# Nanobody substitutions against a Paenibacillus DUF3024 protein

The target was a DUF3024 domain-containing protein from Paenibacillus.

Target sequence: MDDFTKKRIQKIMDHYTENAVPEHVKSQIKISYKFRGNHVTLIEERQAFQSDQWVQMPVAQFRLDEKAWKVYWQDSKGKWHFIDDIEPNEDFETQLKIVDEGHNGMFWG

Starting nanobody, numbered sequentially along the chain: EVQLVESGGGLVQAGGSLRLSCVASGIDISYSSMAWYRQPPGNERDWVATINFKNIKYADSVKGRFTVSRDNAKNTLYLQMNSLEPEDTATYYCWDHWDKIWGQGTLVTVSS

Modelled complex:
Amino acid sequence: MDDFTKKRIQKIMDHYTENAVPEHVKSQIKISYKFRGNHVTLIEERQAFQSDQWVQMPVAQFRLDEKAWKVYWQDSKGKWHFIDDIEPNEDFETQLKIVDEGHNGMFWG
Amino acid sequence: EVQLVESGGGLVQAGGSLRLSCVASGIDISYSSMAWYRQPPGNERDWVATINFKNIKYADSVKGRFTVSRDNAKNTLYLQMNSLEPEDTATYYCWDHWDKIWGQGTLVTVSS
Repeated sequence: MDDFTKKRIQKIMDHYTENAVPEHVKSQIKISYKFRGNHVTLIEERQAFQSDQWVQMPVAQFRLDEKAWKVYWQDSKGKWHFIDDIEPNEDFETQLKIVDEGHNGMFWG
Repeated sequence: EVQLVESGGGLVQAGGSLRLSCVASGIDISYSSMAWYRQPPGNERDWVATINFKNIKYADSVKGRFTVSRDNAKNTLYLQMNSLEPEDTATYYCWDHWDKIWGQGTLVTVSS
């Protein structure tokens, strides 16, 4: 991924993750993201039950392939799978919106 | 250990109403992603509704008839089902998305 694209996605994800969680729950839930090559992983974090430890759960992964963003979900064994009914799209924000809206309970429950 | 216990199922006439409960232990449902699923006899488990920190969402087939809510003080998730139809006949399950835990289910039978 070129530096211009990476910086653009970083701005989008910084804004999204700062605003994804209502203020009254921010002490219990955090949303974050990670880059790895052409992959952007959206992560939900919450405190473990009766603990001060934070536990991370990947929500979705966006993969840039030939100028289009593909959306992946992670199964219970930790493997990522392409989501056939989410069309690849050059517009990252379109893909992020689909994930944000939940896609029939796939990403947020 | 996380446990989810559904109750409130039963036999109801078409057009009637029922309220299902899901009592949770081992988690704090105040901020949890919780869902209702249903499994009609001889069919696969279908998503019904979700409540999480972001929003509440419903399957198109139940929108306007079913309402999800929770009572944080009782650590209990509810499904209010109105205008019930025979195709709503199913075993209804409570789901904890984070921990990947199902409840045991409660049977709803809607007769015509």

All structures and binding effects described here were computational predictions, and none was measured experimentally.

## The CDR loops

Tyr31→Arg, in the nanobody's CDR1, was predicted to be neutral. The tyrosine had rested against target Val25 and Gln28. Arginine instead hydrogen-bonded through its own backbone to target Arg46 and also bonded to the backbone of target Gln47. The nearby like charge of Arg46, and a lost bond from binder Ser33 to target Trp108, may have offset these gains. The starting design remained the running best.

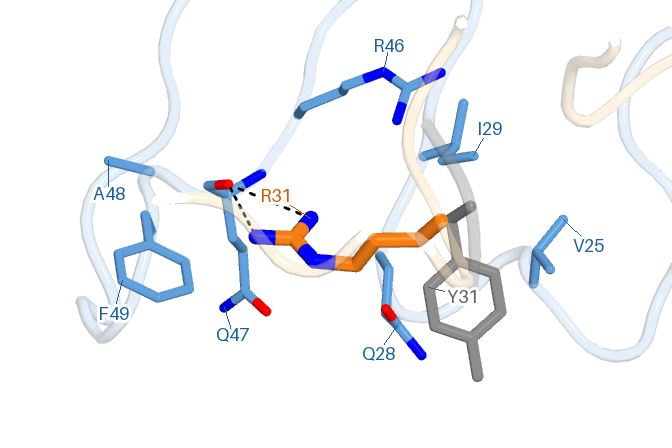
Tyr31→Arg near target Val25, Gln28, Arg46 and Gln47, with the old side chain in gray, the new one in orange and target residues in blue. Only one of the repeated predictions is pictured each time, with dashes for its possible hydrogen bonds; the text follows the consensus of the predictions, so the two can differ.

Asn52→Tyr, in CDR2, was predicted to diminish binding. The asparagine had hydrogen-bonded to the backbone of target Trp108, and the variant could not be placed reliably on the target. A bulky phenol may have been unable to reproduce the short amide's bond, and Asn52 stayed.

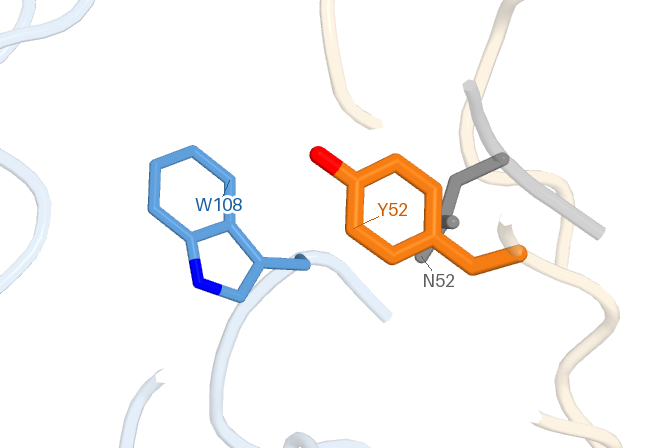
Asn52→Tyr beside target Trp108.

Lys57→Arg/His97→Arg/Trp98→Leu underperformed in silico and was dropped. In CDR2, Lys57 had touched target Glu101. In CDR3, His97 had lain against target Trp108 and Gly109, while Trp98 covered target Glu44, Glu45, Arg46, Val55 and Met57. Leucine offers less surface than tryptophan, but with an uncertain complex and simultaneous changes, no single substitution could be blamed.

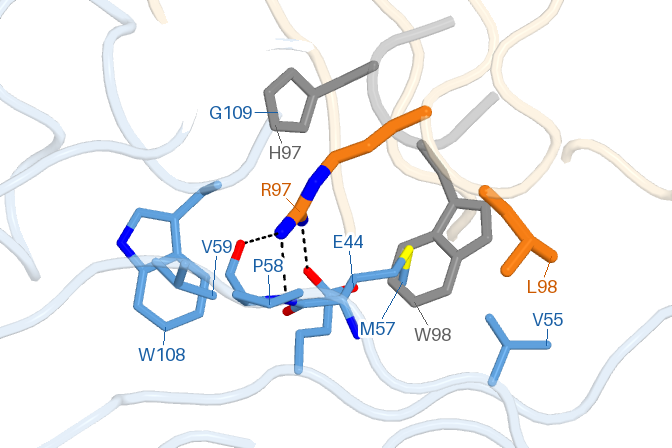
His97→Arg and Trp98→Leu near target Glu44, Val55, Met57 and Trp108.

The calculation was indifferent to Asp28→Ser in CDR1. The aspartate had only grazed target Phe49, and serine made no lasting contact, which suggested that this position contributed little. The running best was unchanged.

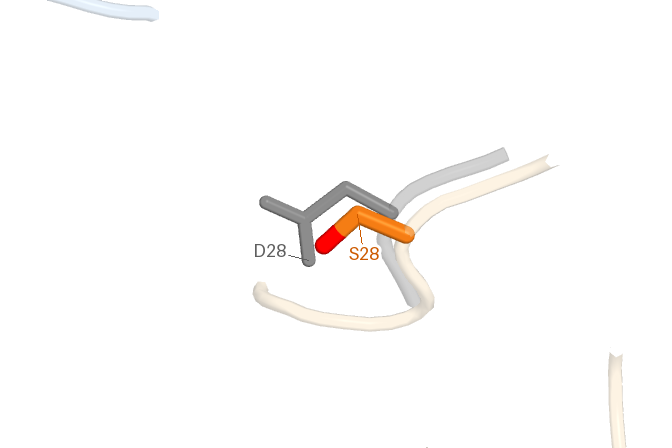
Asp28→Ser, with no target residue close enough to be drawn.

Tyr31→Phe/Thr50→Ser/Phe53→Leu was disfavored by the calculation. Besides Tyr31, it altered CDR2's Thr50, which had hydrogen-bonded to the backbone of target Gly109, and Phe53, which had nestled against target Val21, Ile29, Ile31 and Trp108. No dependable binding geometry emerged. Shrinking the side chain on that hydrophobic patch was a plausible cost, although it was not isolated, and the variant was discarded.

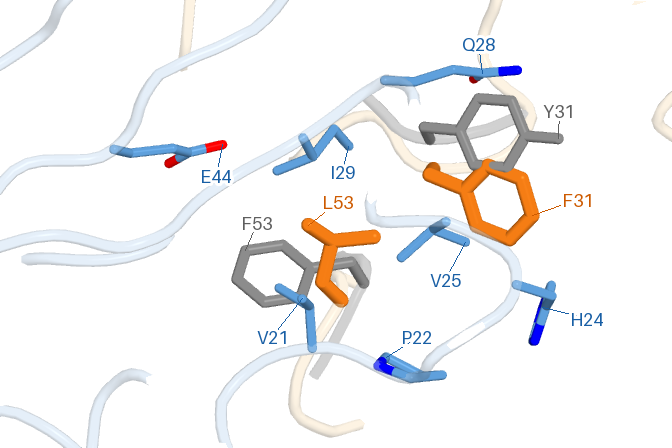
Phe53→Leu and Tyr31→Phe near target Val21, Val25, Gln28 and Ile29.

Phe53→Arg was predicted to be strongly deleterious. It exchanged the ring on that same patch for a flexible, charged side chain, and the model no longer settled on a convincing complex. Burying a charge among valine and isoleucine side chains was probably costly. The starting design was retained.

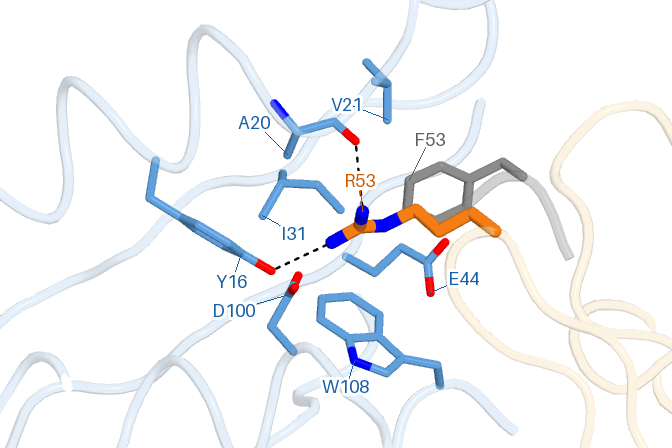
Phe53→Arg among target Val21, Ile31, Glu44 and Trp108.

Tyr31→Phe/His97→Arg/Asp99→Ser came out neutral in silico. Phe31 preserved the tyrosine's contacts with target Val25 and Gln28, and neither residue at CDR3 position 99 engaged the target steadily. Arg97 formed a salt bridge with target Glu44 and leaned on target Met57 and Trp108, while binder Trp95 picked up target Gly109, which His97 had touched. The contacts did not explain why the new bridge brought no net gain, and the variant was not kept.

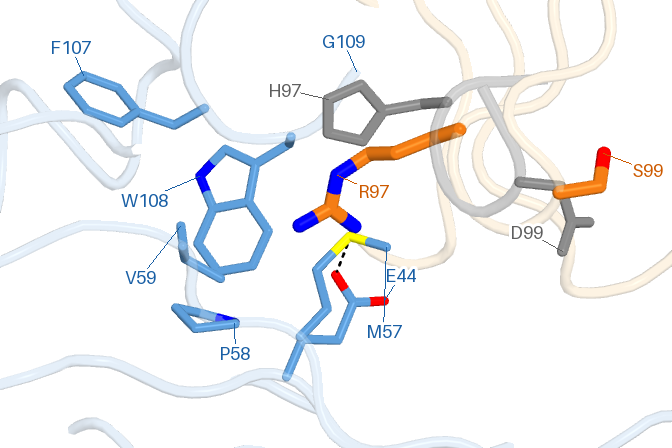
His97→Arg and Asp99→Ser near target Glu44, Met57 and Trp108.

## Binder position 50 and the target's C-terminal loop

Thr50→Ile underperformed the running best in silico. Threonine had both touched target Gly109 and hydrogen-bonded to its backbone. Isoleucine has no side-chain group able to make that bond, and its variant lacked a well-defined placement. The exposed backbone here probably suited a polar neighbor, so the substitution was set aside.

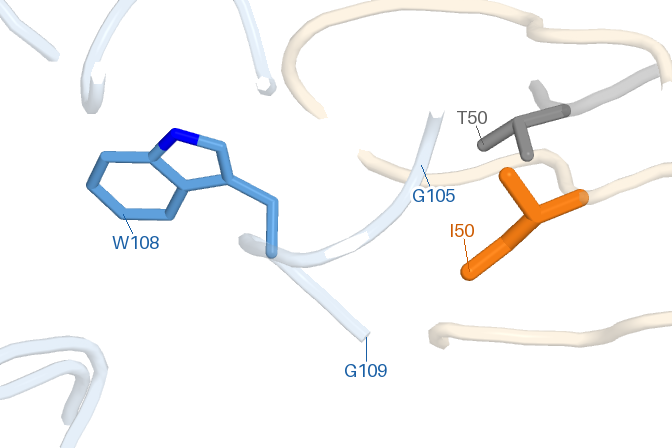
Thr50→Ile near target Gly105, Trp108 and Gly109.

Thr50→Asn was predicted to boost binding. Like threonine, asparagine lay against target Gly109 and hydrogen-bonded to its backbone, so the contacts alone did not account for the gain. The amide may have offered better geometry while preserving the polarity that isoleucine lacked. This variant became the running best.

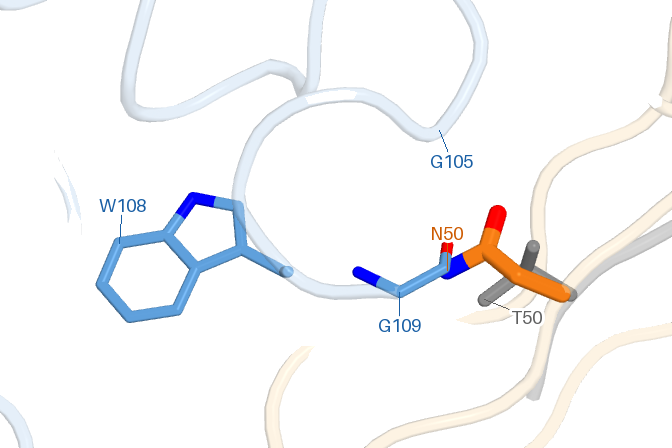
Thr50→Asn near target Gly105, Trp108 and Gly109.

## Around target Glu44 and Trp108

Tyr31→Arg/Phe53→Trp/His97→Arg outperformed the running best by a wide margin in silico and replaced it. Trp53 kept the phenylalanine's contacts with target Val21, Ile29 and Ile31, left Trp108, and extended to Ala20, Pro22 and Val25. It also hydrogen-bonded to target Glu44, as an indole can and a phenyl ring cannot. Arg97 retained the histidine's contacts with target Phe107, Trp108 and Gly109, adding a salt bridge to Glu44 and packing against Met57. Arg31 touched only target Gln28, whereas tyrosine had also reached His24, Val25 and Arg46 in the preceding design.

Elsewhere, binder Lys57 gained a hydrogen bond to the backbone of target Glu101, and binder Asp99 paired with target Arg46. Binder Ser33 and Asn50 lost their bonds to the target's backbone. Because each arginine had already appeared in a neutral variant, Trp53 was a likely contributor, but only the combination could be credited.

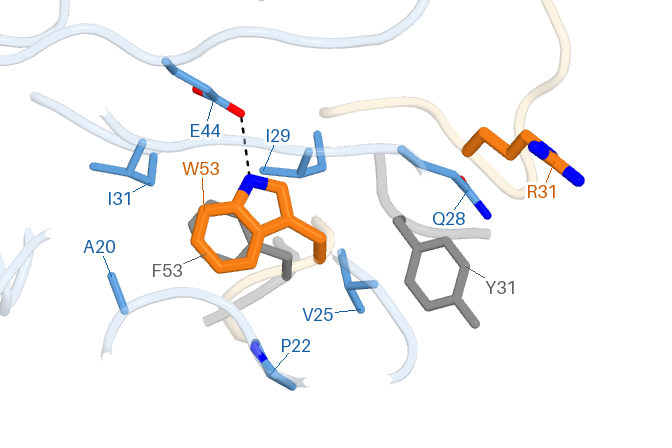
Phe53→Trp and Tyr31→Arg near target Ala20, Pro22, Val25, Gln28, Ile29, Ile31 and Glu44.

Trp98→Tyr was favored by the calculation and was carried forward. Tyrosine stayed against target Glu44, Arg46 and Met57, gave up Glu45, Val55 and Gln56, and added a hydrogen bond to Glu44. Binder Arg97 lost its bond to the backbone of target Phe107, and binder Asp99 lost its salt bridge. A ring with a well-placed hydroxyl was apparently worth more here than broader coverage.

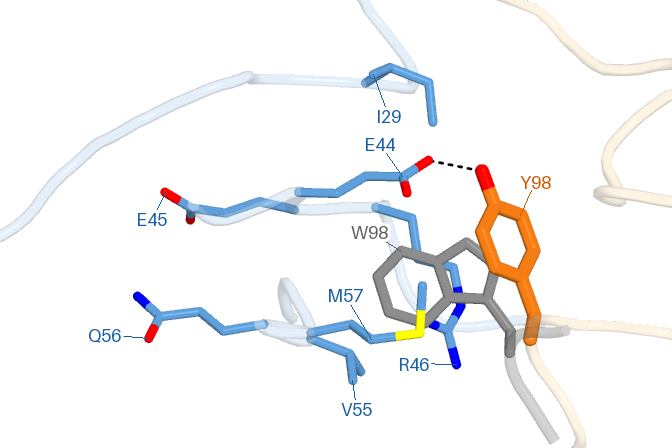
Trp98→Tyr near target Glu44, Arg46, Val55 and Met57.

Ala35→Pro/Asn50→Trp/Arg97→Ile was predicted to diminish binding sharply, and the running best stood. Ala35, at the end of CDR1, had just brushed target Gly109, Asn50 had sat against it, and Arg97 had paired with target Glu44. The resulting complex was too uncertain to interpret. Backbone strain from proline, crowding by tryptophan and loss of the charge pair were all possible causes.

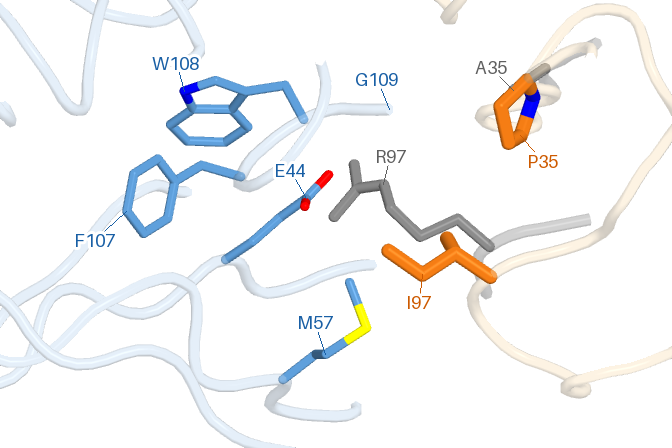
Arg97→Ile and Ala35→Pro, with the variant laid onto the earlier design's pose, near target Glu44, Met57, Trp108 and Gly109.

The calculation strongly disfavored Asn52→Met/Lys57→Tyr/Tyr98→Trp. The original residues had hydrogen-bonded to the target's Trp108 backbone, Glu101 backbone and Glu44, respectively, and the variant found no trustworthy docked arrangement. Restoring Trp98 undid an earlier predicted gain, and methionine lacks asparagine's amide, but the individual costs could not be separated. None of these changes was kept.

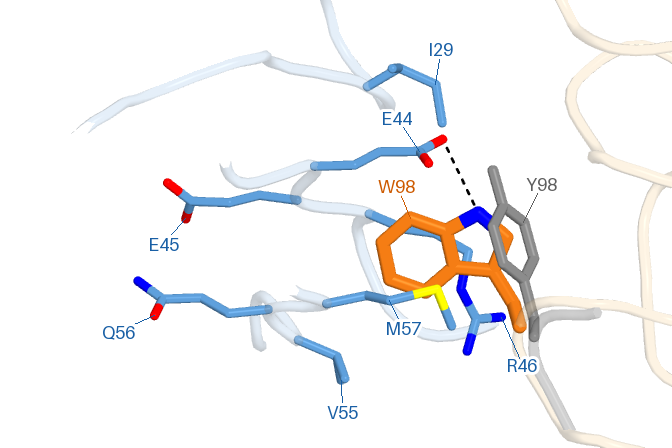
Tyr98→Trp near target Glu44, Arg46, Val55 and Met57.

## Binder position 54 and target Asp100

Lys54→Asn, in CDR2, was predicted to be deleterious. Lysine had lain along target Trp108 and Asp100, forming a salt bridge with the latter, whereas asparagine merely skimmed target Pro22 and His24. Binder Asn50 and Asn52 gained contacts with target Trp108, and binder Lys57 with target Glu101, but Trp53 lost its bond to target Glu44 and Arg97 left target Met57. The short, uncharged amide apparently could not hold the loop in the same place, so Lys54 stayed.

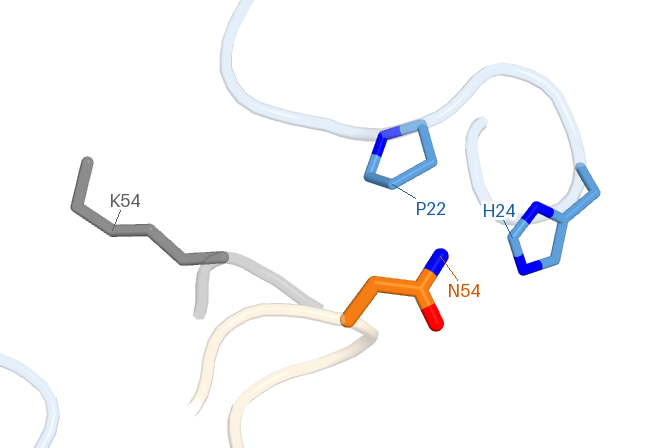
Lys54→Asn, with the old binder laid onto the new pose, near target Pro22 and His24.

Asn52→Leu/Lys54→Arg/Arg97→Tyr fell far short of the running best in silico and was dropped. Position 54 stayed positive, but leucine could not replace the side-chain bond from Asn52 to target Trp108, and tyrosine could not form a salt bridge with target Glu44. With no credible model of the complex, whether arginine alone could stand in for Lys54 remained unknown.

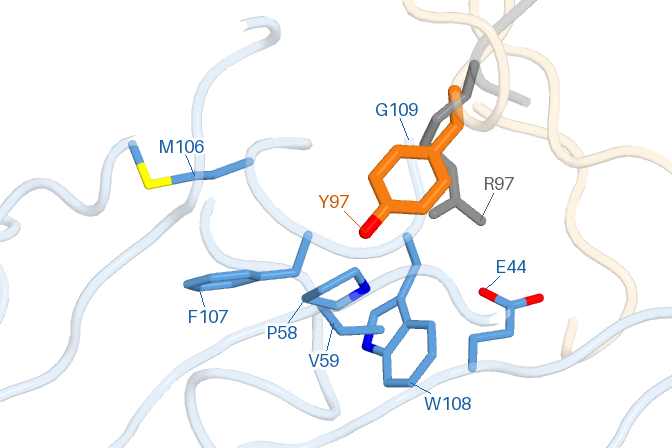
Arg97→Tyr near target Glu44, Phe107, Trp108 and Gly109.

Lys54→Ile was predicted to diminish binding greatly. Isoleucine touched target Ile31 in place of Asp100 and Trp108, and the salt bridge vanished. Binder Arg31 also lost its packing on target Gln28, Asn52 its bond to target Trp108, and Trp53 its contact with target Val21. A branched, nonpolar side chain seemed to unsettle its neighbors as well as forfeit the charge pair. The running best was retained.

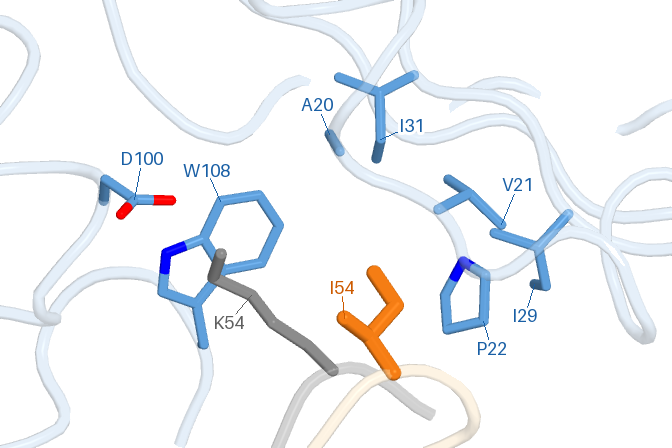
Lys54→Ile near target Val21, Ile31, Asp100 and Trp108.

Asp28→Glu/Arg31→His/Lys54→Met was disfavored by the calculation and was not adopted. Glu28, like aspartate, scarcely reached target Phe49. His31 only brushed target Gln28, to which arginine had hydrogen-bonded in the running best. Met54 still lay against target Trp108 but lost Asp100, and binder Arg97 slipped off target Met57. The result agreed with a need for positive charge at position 54, although the other substitutions may have contributed.

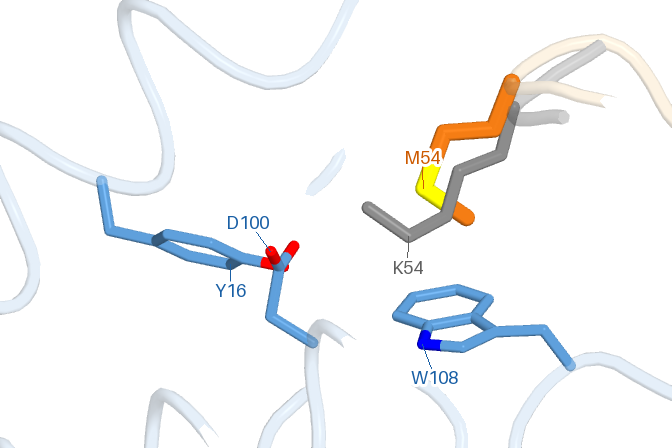
Lys54→Met near target Tyr16, Asp100 and Trp108.

## What the target wants from a binder

The best design overall carried Tyr31→Arg/Thr50→Asn/Phe53→Trp/His97→Arg/Trp98→Tyr. It far outperformed the starting nanobody in silico, and its interface was modelled with confidence.

Final sequence: EVQLVESGGGLVQAGGSLRLSCVASGIDISRSSMAWYRQPPGNERDWVANINWKNIKYADSVKGRFTVSRDNAKNTLYLQMNSLEPEDTATYYCWDRYDKIWGQGTLVTVSS

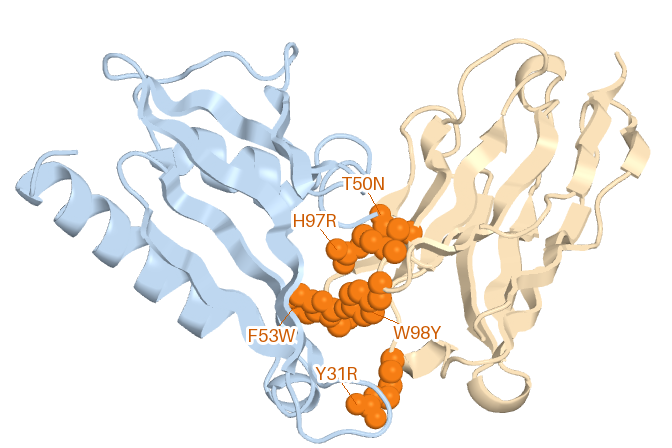
The whole final complex, with the target in pale blue, the binder in pale orange and the side chains that differ from the start as orange spheres.

The predictions favored an interface carried mainly by CDR2 and CDR3. Binder position 53 suited a large aromatic side chain on the hydrophobic patch around target Val21, Ile29 and Ile31. Target Glu44 was a shared polar anchor, accepting hydrogen bonds from binder Trp53 and Tyr98 and a salt bridge from Arg97. Position 54 suited lysine, long enough to lie along target Trp108 and charged to pair with target Asp100.

Along the target's C-terminal loop, the calculations favored small polar side chains, with asparagine at binder positions 50 and 52. Framework Trp47, never varied, rested on target Asn104, Gly105 and Gly109, while binder Lys57 bonded to the backbone of target Glu101. CDR1 positions 28 and 31 appeared more tolerant.

The predictions argued against arginine at binder position 53, isoleucine at 50, tyrosine at 52 and uncharged replacements for Lys54. They favored covering the hydrophobic patch while keeping polar partners for the target's acidic side chains and exposed backbone.